# Substitutions in a minibinder against a Lutimonas DUF6646 family protein

The target is a DUF6646 family protein from Lutimonas.

Target sequence: MKNIFFTLGFVLFSFTGFSQSYEGKSDSKISIGYEAYGFGNGIKAAYDYGLSDMFSIGGGGTVYFSGDENDYLLFVRSQLHLGIALDLPRKFDLYPGLQIGYLSSEKIGVAGYLGLRYFVSKKVGIYAEIGNTGSIGLSINV

Starting binder: DEEREERKRLAKFIVGFVGEIALFNATAAMKEQYGLSNEEVRRILEGGAAAIRRLYADIKDEPLREARLARLEAREEELLQ

Predicted complex (target, then binder):
Amino acid sequence: MKNIFFTLGFVLFSFTGFSQSYEGKSDSKISIGYEAYGFGNGIKAAYDYGLSDMFSIGGGGTVYFSGDENDYLLFVRSQLHLGIALDLPRKFDLYPGLQIGYLSSEKIGVAGYLGLRYFVSKKVGIYAEIGNTGSIGLSINV
Amino acid sequence: DEEREERKRLAKFIVGFVGEIALFNATAAMKEQYGLSNEEVRRILEGGAAAIRRLYADIKDEPLREARLARLEAREEELLQ
Repeated sequence: MKNIFFTLGFVLFSFTGFSQSYEGKSDSKISIGYEAYGFGNGIKAAYDYGLSDMFSIGGGGTVYFSGDENDYLLFVRSQLHLGIALDLPRKFDLYPGLQIGYLSSEKIGVAGYLGLRYFVSKKVGIYAEIGNTGSIGLSINV
Repeated sequence: DEEREERKRLAKFIVGFVGEIALFNATAAMKEQYGLSNEEVRRILEGGAAAIRRLYADIKDEPLREARLARLEAREEELLQ
């Protein structure tokens, strides 16, 4: 009796309440964060859409605080989501990423990074991305 | 099962390779932007490089494994000059 109860409860709970940090094809996320270094310091916002079990594509922008060479960056990016392949706990994802954008200084800004995302709930997570640019912030499943 | 383990090894290599590039670019950028001392740089690199060495240790092909480890060591020396 008790083993069946726990088994059925676990299975039902797994179907109804469990989500992964990266949900595969059609995964849809908005992220907002602080960019601490790179082409400047500022606030970064991005949207990412899952194209497959492991690849996402996205875009967004960063608005830099005054006093630096650049006022903004507009970018597109792609991320390779390795959480499942690494057998990470389901709330975690580890993802290499590439970002290409247009800087307000009329230059091309290229960034490569390694990102880690952890969802504290079904909808809301935290992320950190480090590379030649670095940011930390929140991600929201939409 | 054997295919799953091979994917995991590939994923570890990818994380190690991208992680190596990310670690050294981030450390160099932070050193320049925030004026990190060589001691602060060494602490960051010691932690990050140890994790990357652990990821590279699972590479089956010995020449590739040794090449990646040697490159990692060379990058550490370059940044700490």

All structures and binding effects here are predicted by a model, and none has been measured.

## Isoleucine 14 to valine and glycine 19 to serine

The binder's Ile14 lies against the target's Leu80 and Leu82, while Gly19 grazes its Leu114. What happens when both change?

The mutant comes out far behind the starting template in the prediction, with no reliable pose. Valine may shorten a nonpolar contact and serine may crowd Leu114, but their effects cannot be separated.

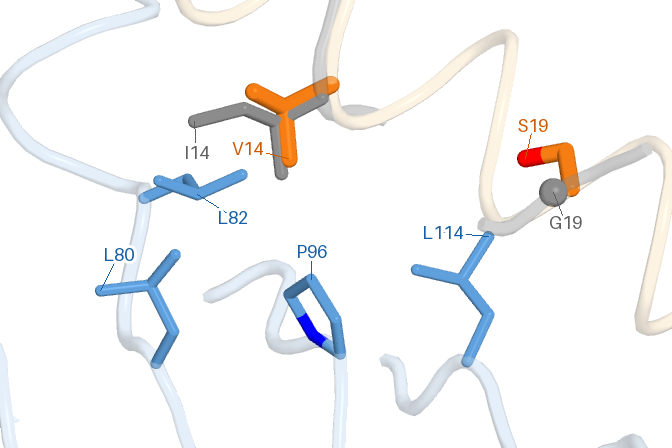
Isoleucine 14 to valine and glycine 19 to serine near target Leu80, Leu82, Pro96 and Leu114, with old side chains gray, new ones orange and target residues blue. Throughout, dashed lines are the polar contacts of just the one model drawn; the text counts only contacts that most of the models share.

## Alanine 11 to valine

How does valine fare at Ala11, which touches the target's Leu86?

It is predicted to weaken binding greatly, and the binder cannot be placed with confidence. The space here probably suits only a small side chain.

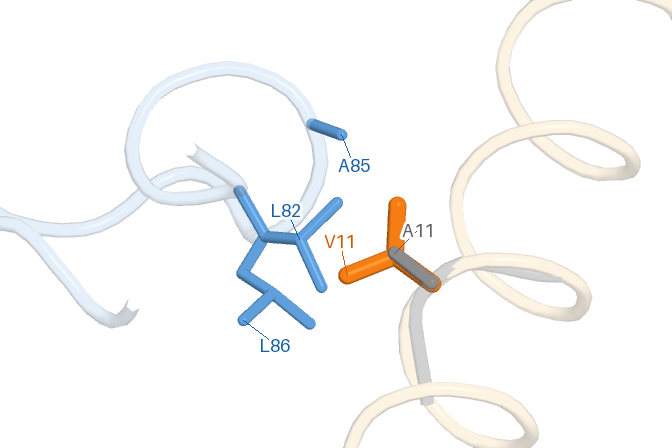
Alanine 11 to valine, overlaid on the template's pose, near target Leu82, Ala85 and Leu86.

## Glutamine 33 to serine

Gln33 rests on the target's Tyr37 and hydrogen-bonds to its Asn41 and Ala36 backbone. What does serine do here?

The mutant is inferior by the score, and its pose is uncertain. Serine is polar too, but likely too short to reach these partners.

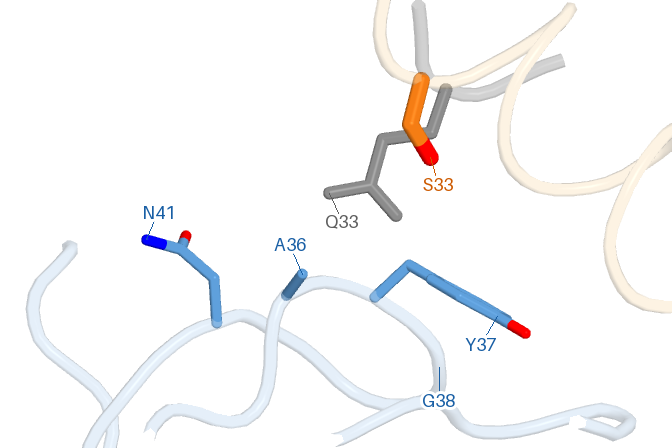
Glutamine 33 to serine near target Ala36, Tyr37, Gly38 and Asn41.

## Valine 18 to leucine

What if Val18, which sits against the target's Pro96, becomes leucine?

The substitution is predicted to be strongly deleterious, leaving no dependable pose. Both residues are nonpolar, so leucine's extra length or different branching may be the problem.

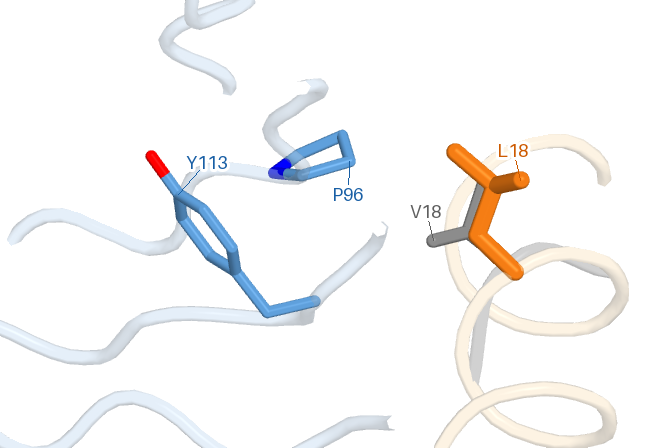
Valine 18 to leucine near target Pro96 and Tyr113.

## Alanine 29 to glutamine

Ala29 contacts the target's Tyr37. What follows from putting glutamine there?

The mutant comes out ahead in the prediction and becomes the template. Gln29 keeps the Tyr37 contact, lies against the target's Asn132 and hydrogen-bonds to its backbone, while the binder's Asn25 loses touch with Asn132. This partly polar patch seems to have room for a larger, amide-bearing side chain.

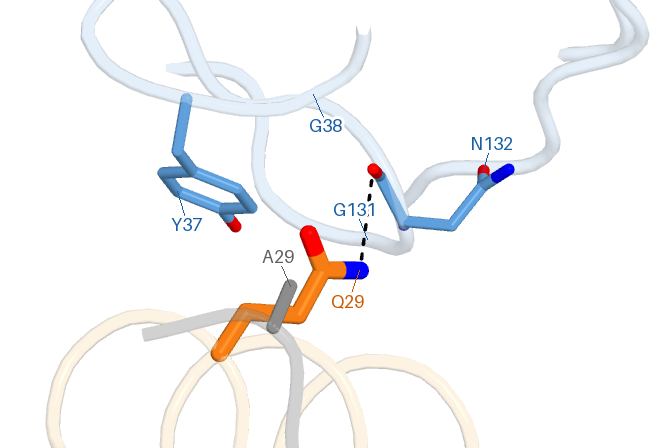
Alanine 29 to glutamine near target Tyr37, Gly38, Gly131 and Asn132.

## Alanine 26 to valine

Ala26 also meets the target's Tyr37. How does valine compare?

It is far inferior by the score, and no trustworthy pose emerges. In the starting design, Ala26 forms a backbone hydrogen bond with the target's Gly131, and a branched side chain may prevent so close an approach.

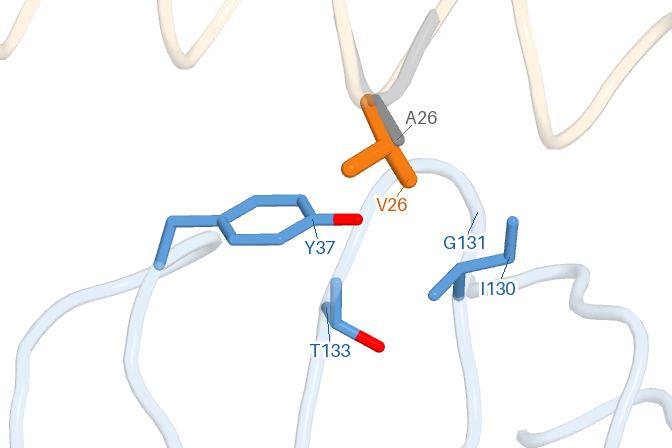
Alanine 26 to valine, overlaid on the template's pose, near target Tyr37, Ile130, Gly131 and Thr133.

## Glycine 19 to alanine

What does a methyl group do at Gly19, which only brushes the target's Leu114?

It is predicted to weaken binding. Ala19 still hardly meets Leu114. The binder's Asn25 regains the target's Asn132, but its Gln33 and Tyr34 lose their hydrogen bonds to the target's Asn41. A side chain here may nudge the helix out of position, which would also fit the earlier serine mutant.

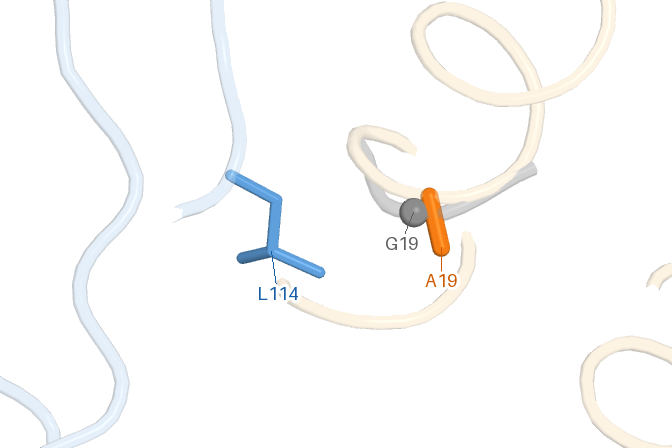
Glycine 19 to alanine near target Leu114.

## Alanine 51 to isoleucine

Ala51, in the binder's second helix, has no lasting contact with the target. What comes of isoleucine there?

The substitution is predicted to be beneficial and joins the template. Ile51 also stays clear of the target, so contacts do not explain the gain. Better packing within the binder is one possibility.

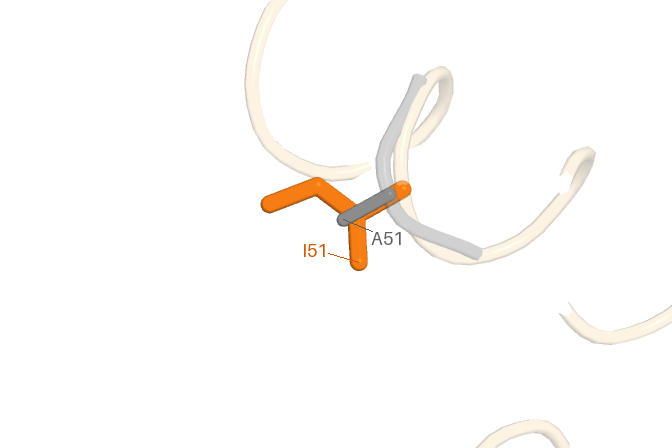
Alanine 51 to isoleucine, with no target residue close enough to show.

## Isoleucine 21 to glutamine

Ile21 lies on the binder's first helix without consistently touching the target. What if it becomes glutamine?

This mutant is superior by the score and is the next template. Gln21 gains no steady contact. Perhaps a polar residue better suits a position that the target leaves uncovered.

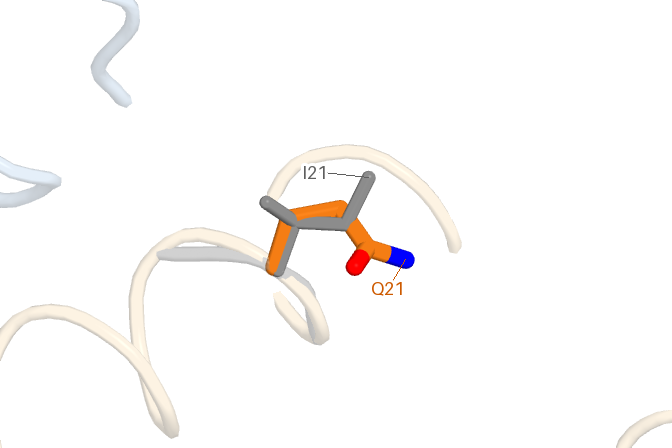
Isoleucine 21 to glutamine, with no target residue close enough to show.

## Isoleucine 14 to phenylalanine

How does an aromatic ring fare in place of Ile14, against the target's Leu80 and Leu82?

The mutant falls far behind in the prediction. Phe14 keeps Leu80 but trades Leu82 for the target's Pro96, and the binder's Gln33 comes off the target's Tyr37. The site appears to need a particular shape as well as nonpolar character.

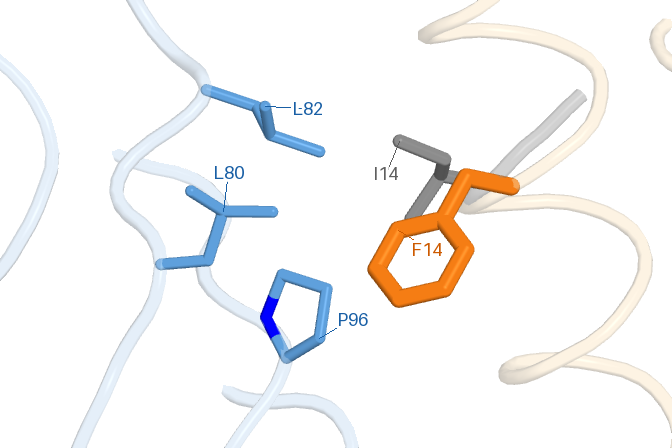
Isoleucine 14 to phenylalanine near target Leu80, Leu82 and Pro96.

## Arginine 4 to alanine and tyrosine 34 to arginine

The binder's Arg4 forms a salt bridge with the target's Asp87, and its Tyr34 hydrogen-bonds to the target's Asn41 and Ala36 backbone. What does replacing both do?

The pair is predicted to weaken binding sharply. Ala4 loses the salt bridge, Arg34 keeps only the Ala36 bond, and the binder's Gln33 lets go of the target's Tyr37 and Asn41. Both ends of the helix seem to loosen, so neither substitution can be singled out.

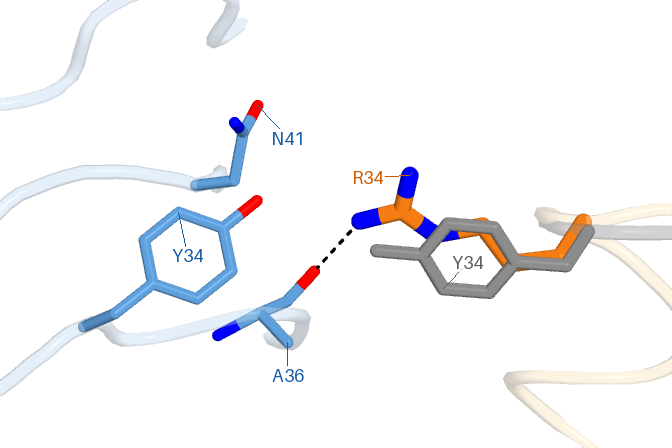
The binder's tyrosine 34 to arginine near target Tyr34, Ala36 and Asn41.

## Glutamine 29 to asparagine and asparagine 38 to glutamine

Gln29 touches the target's Tyr37 and Asn132, bonding to the latter's backbone, while the binder's Asn38, in the second helix, makes no steady contact. What if they exchange residue types?

The mutant comes out ahead in the prediction, and both substitutions enter the template. Asn29 retains only Tyr37, and Gln38 stays off the target. The contacts do not explain the gain, and either change could be responsible, but the bond to Asn132 appears dispensable.

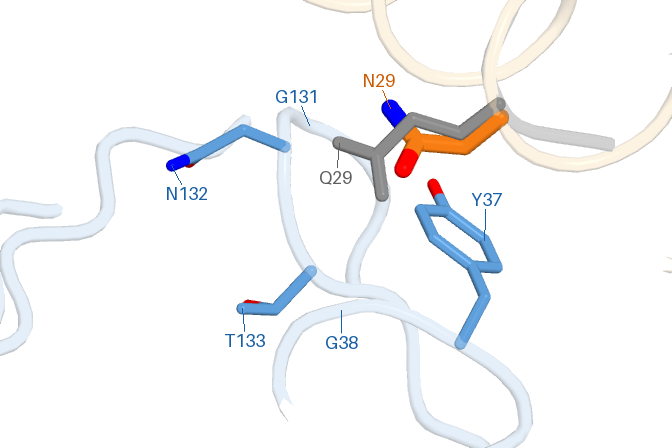
Glutamine 29 to asparagine near target Tyr37, Gly38, Gly131, Asn132 and Thr133.

## Glutamate 32 to proline

Glu32, late in the first helix, has no regular partner on the target. What is the effect of proline?

It is predicted to be about neutral and is not kept. Pro32 has no steady partner either, and the binder's Tyr34 loses its bond to the target's Asn41. Proline often disrupts helices, but may matter less near this one's end.

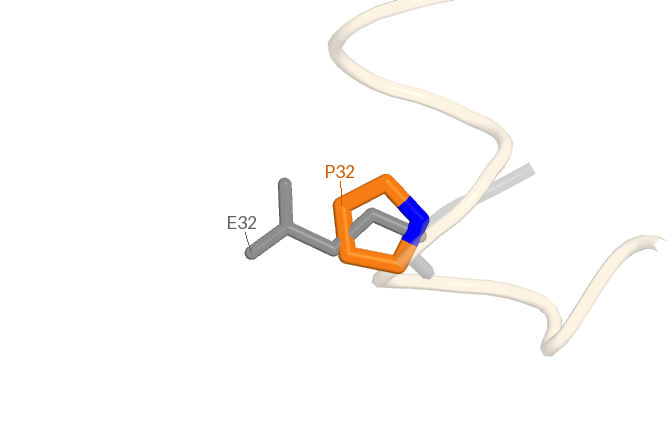
Glutamate 32 to proline, with no target residue close enough to show.

## Phenylalanine 17 to tyrosine

What does a hydroxyl do on Phe17, which makes no sustained target contact?

The mutant comes out roughly level in the prediction, and the template stands. Tyr17 likewise stays off the target, so its hydroxyl probably has little to act on.

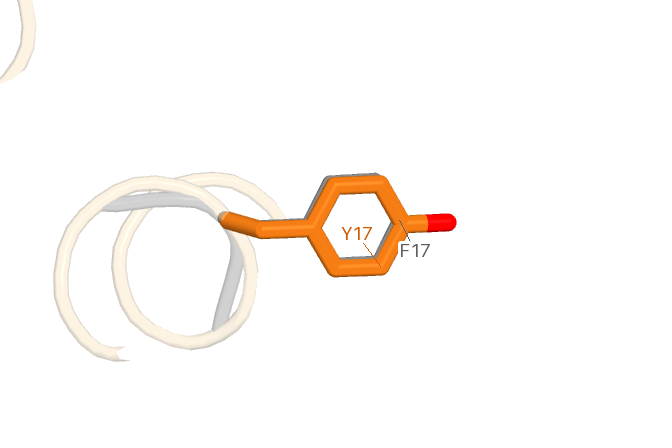
Phenylalanine 17 to tyrosine, with no target residue close enough to show.

## Alanine 11 to lysine

Ala11 now nestles against the target's Leu82 and Leu86. How does lysine fare there?

It is predicted to be highly deleterious, with no settled pose. Together with valine, this suggests a tight space, and a charge among leucines may add to the cost.

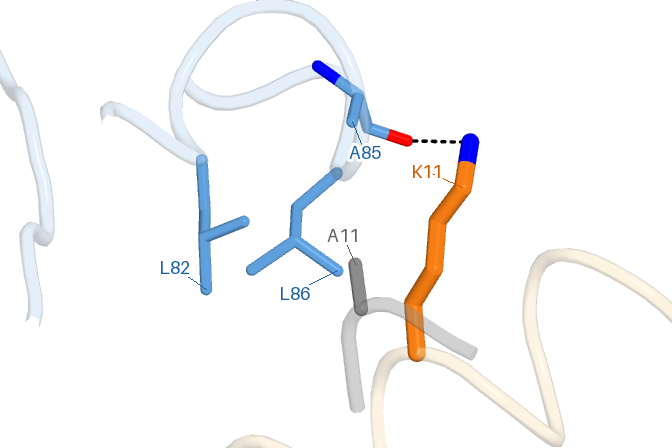
Alanine 11 to lysine near target Leu82, Ala85 and Leu86.

## Isoleucine 14 to lysine

What if lysine takes over from Ile14 beside the target's Leu80 and Leu82?

The mutant is far inferior by the score and has no reliable pose. Lysine likely both misses isoleucine's shape and brings a charge into a nonpolar patch.

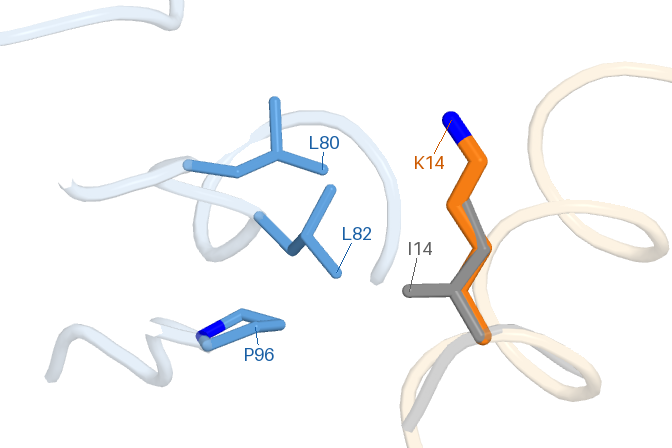
Isoleucine 14 to lysine, overlaid on the template's pose, near target Leu80, Leu82 and Pro96.

## The resulting design and the target's preferences

The best design carries isoleucine 21 to glutamine, alanine 29 to asparagine, asparagine 38 to glutamine and alanine 51 to isoleucine. It comes out far ahead of the start in the prediction, with a confidently modelled interface.

Final binder: DEEREERKRLAKFIVGFVGEQALFNATANMKEQYGLSQEEVRRILEGGAAIIRRLYADIKDEPLREARLARLEAREEELLQ

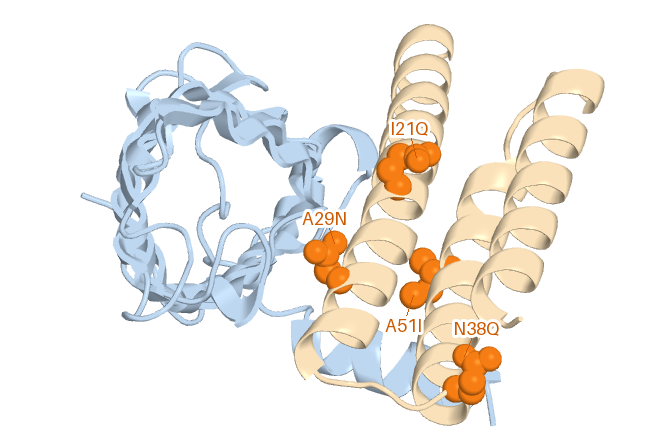
The final complex, with the target pale blue, the binder pale orange and side chains that differ from the start as orange spheres.

What does this target want from a binder?

The predictions favor a single helix with closely fitted nonpolar residues along its middle: Ala11 against the target's Leu82 and Leu86, Ile14 against Leu80 and Leu82, and Val18 against Pro96 and Leu114. The binder's Val15 and Ala22, untested here, cover the target's Leu94 and Ile130. Glycine is preferred at binder position 19, and alanine at 26, where the backbone bonds to the target's Gly131.

At one end, the modelled interface pairs the binder's positively charged Arg4 and Lys8 with the target's Asp87. At the other, binder Asn29, Met30 and Gln33 gather around target Tyr37, binder Asn25 meets target Asn132, and binder Gln33 and Tyr34 hydrogen-bond to target Ala36 and Asn41. An amide suits position 29, and a long polar side chain suits 33. Gains can also come away from the contacts, as with Gln21 and Ile51.

The predictions argue against extra bulk at binder positions 11, 14, 18, 19 and 26, charge at 11 or 14, shortening Gln33, and replacing Arg4 and Tyr34 together.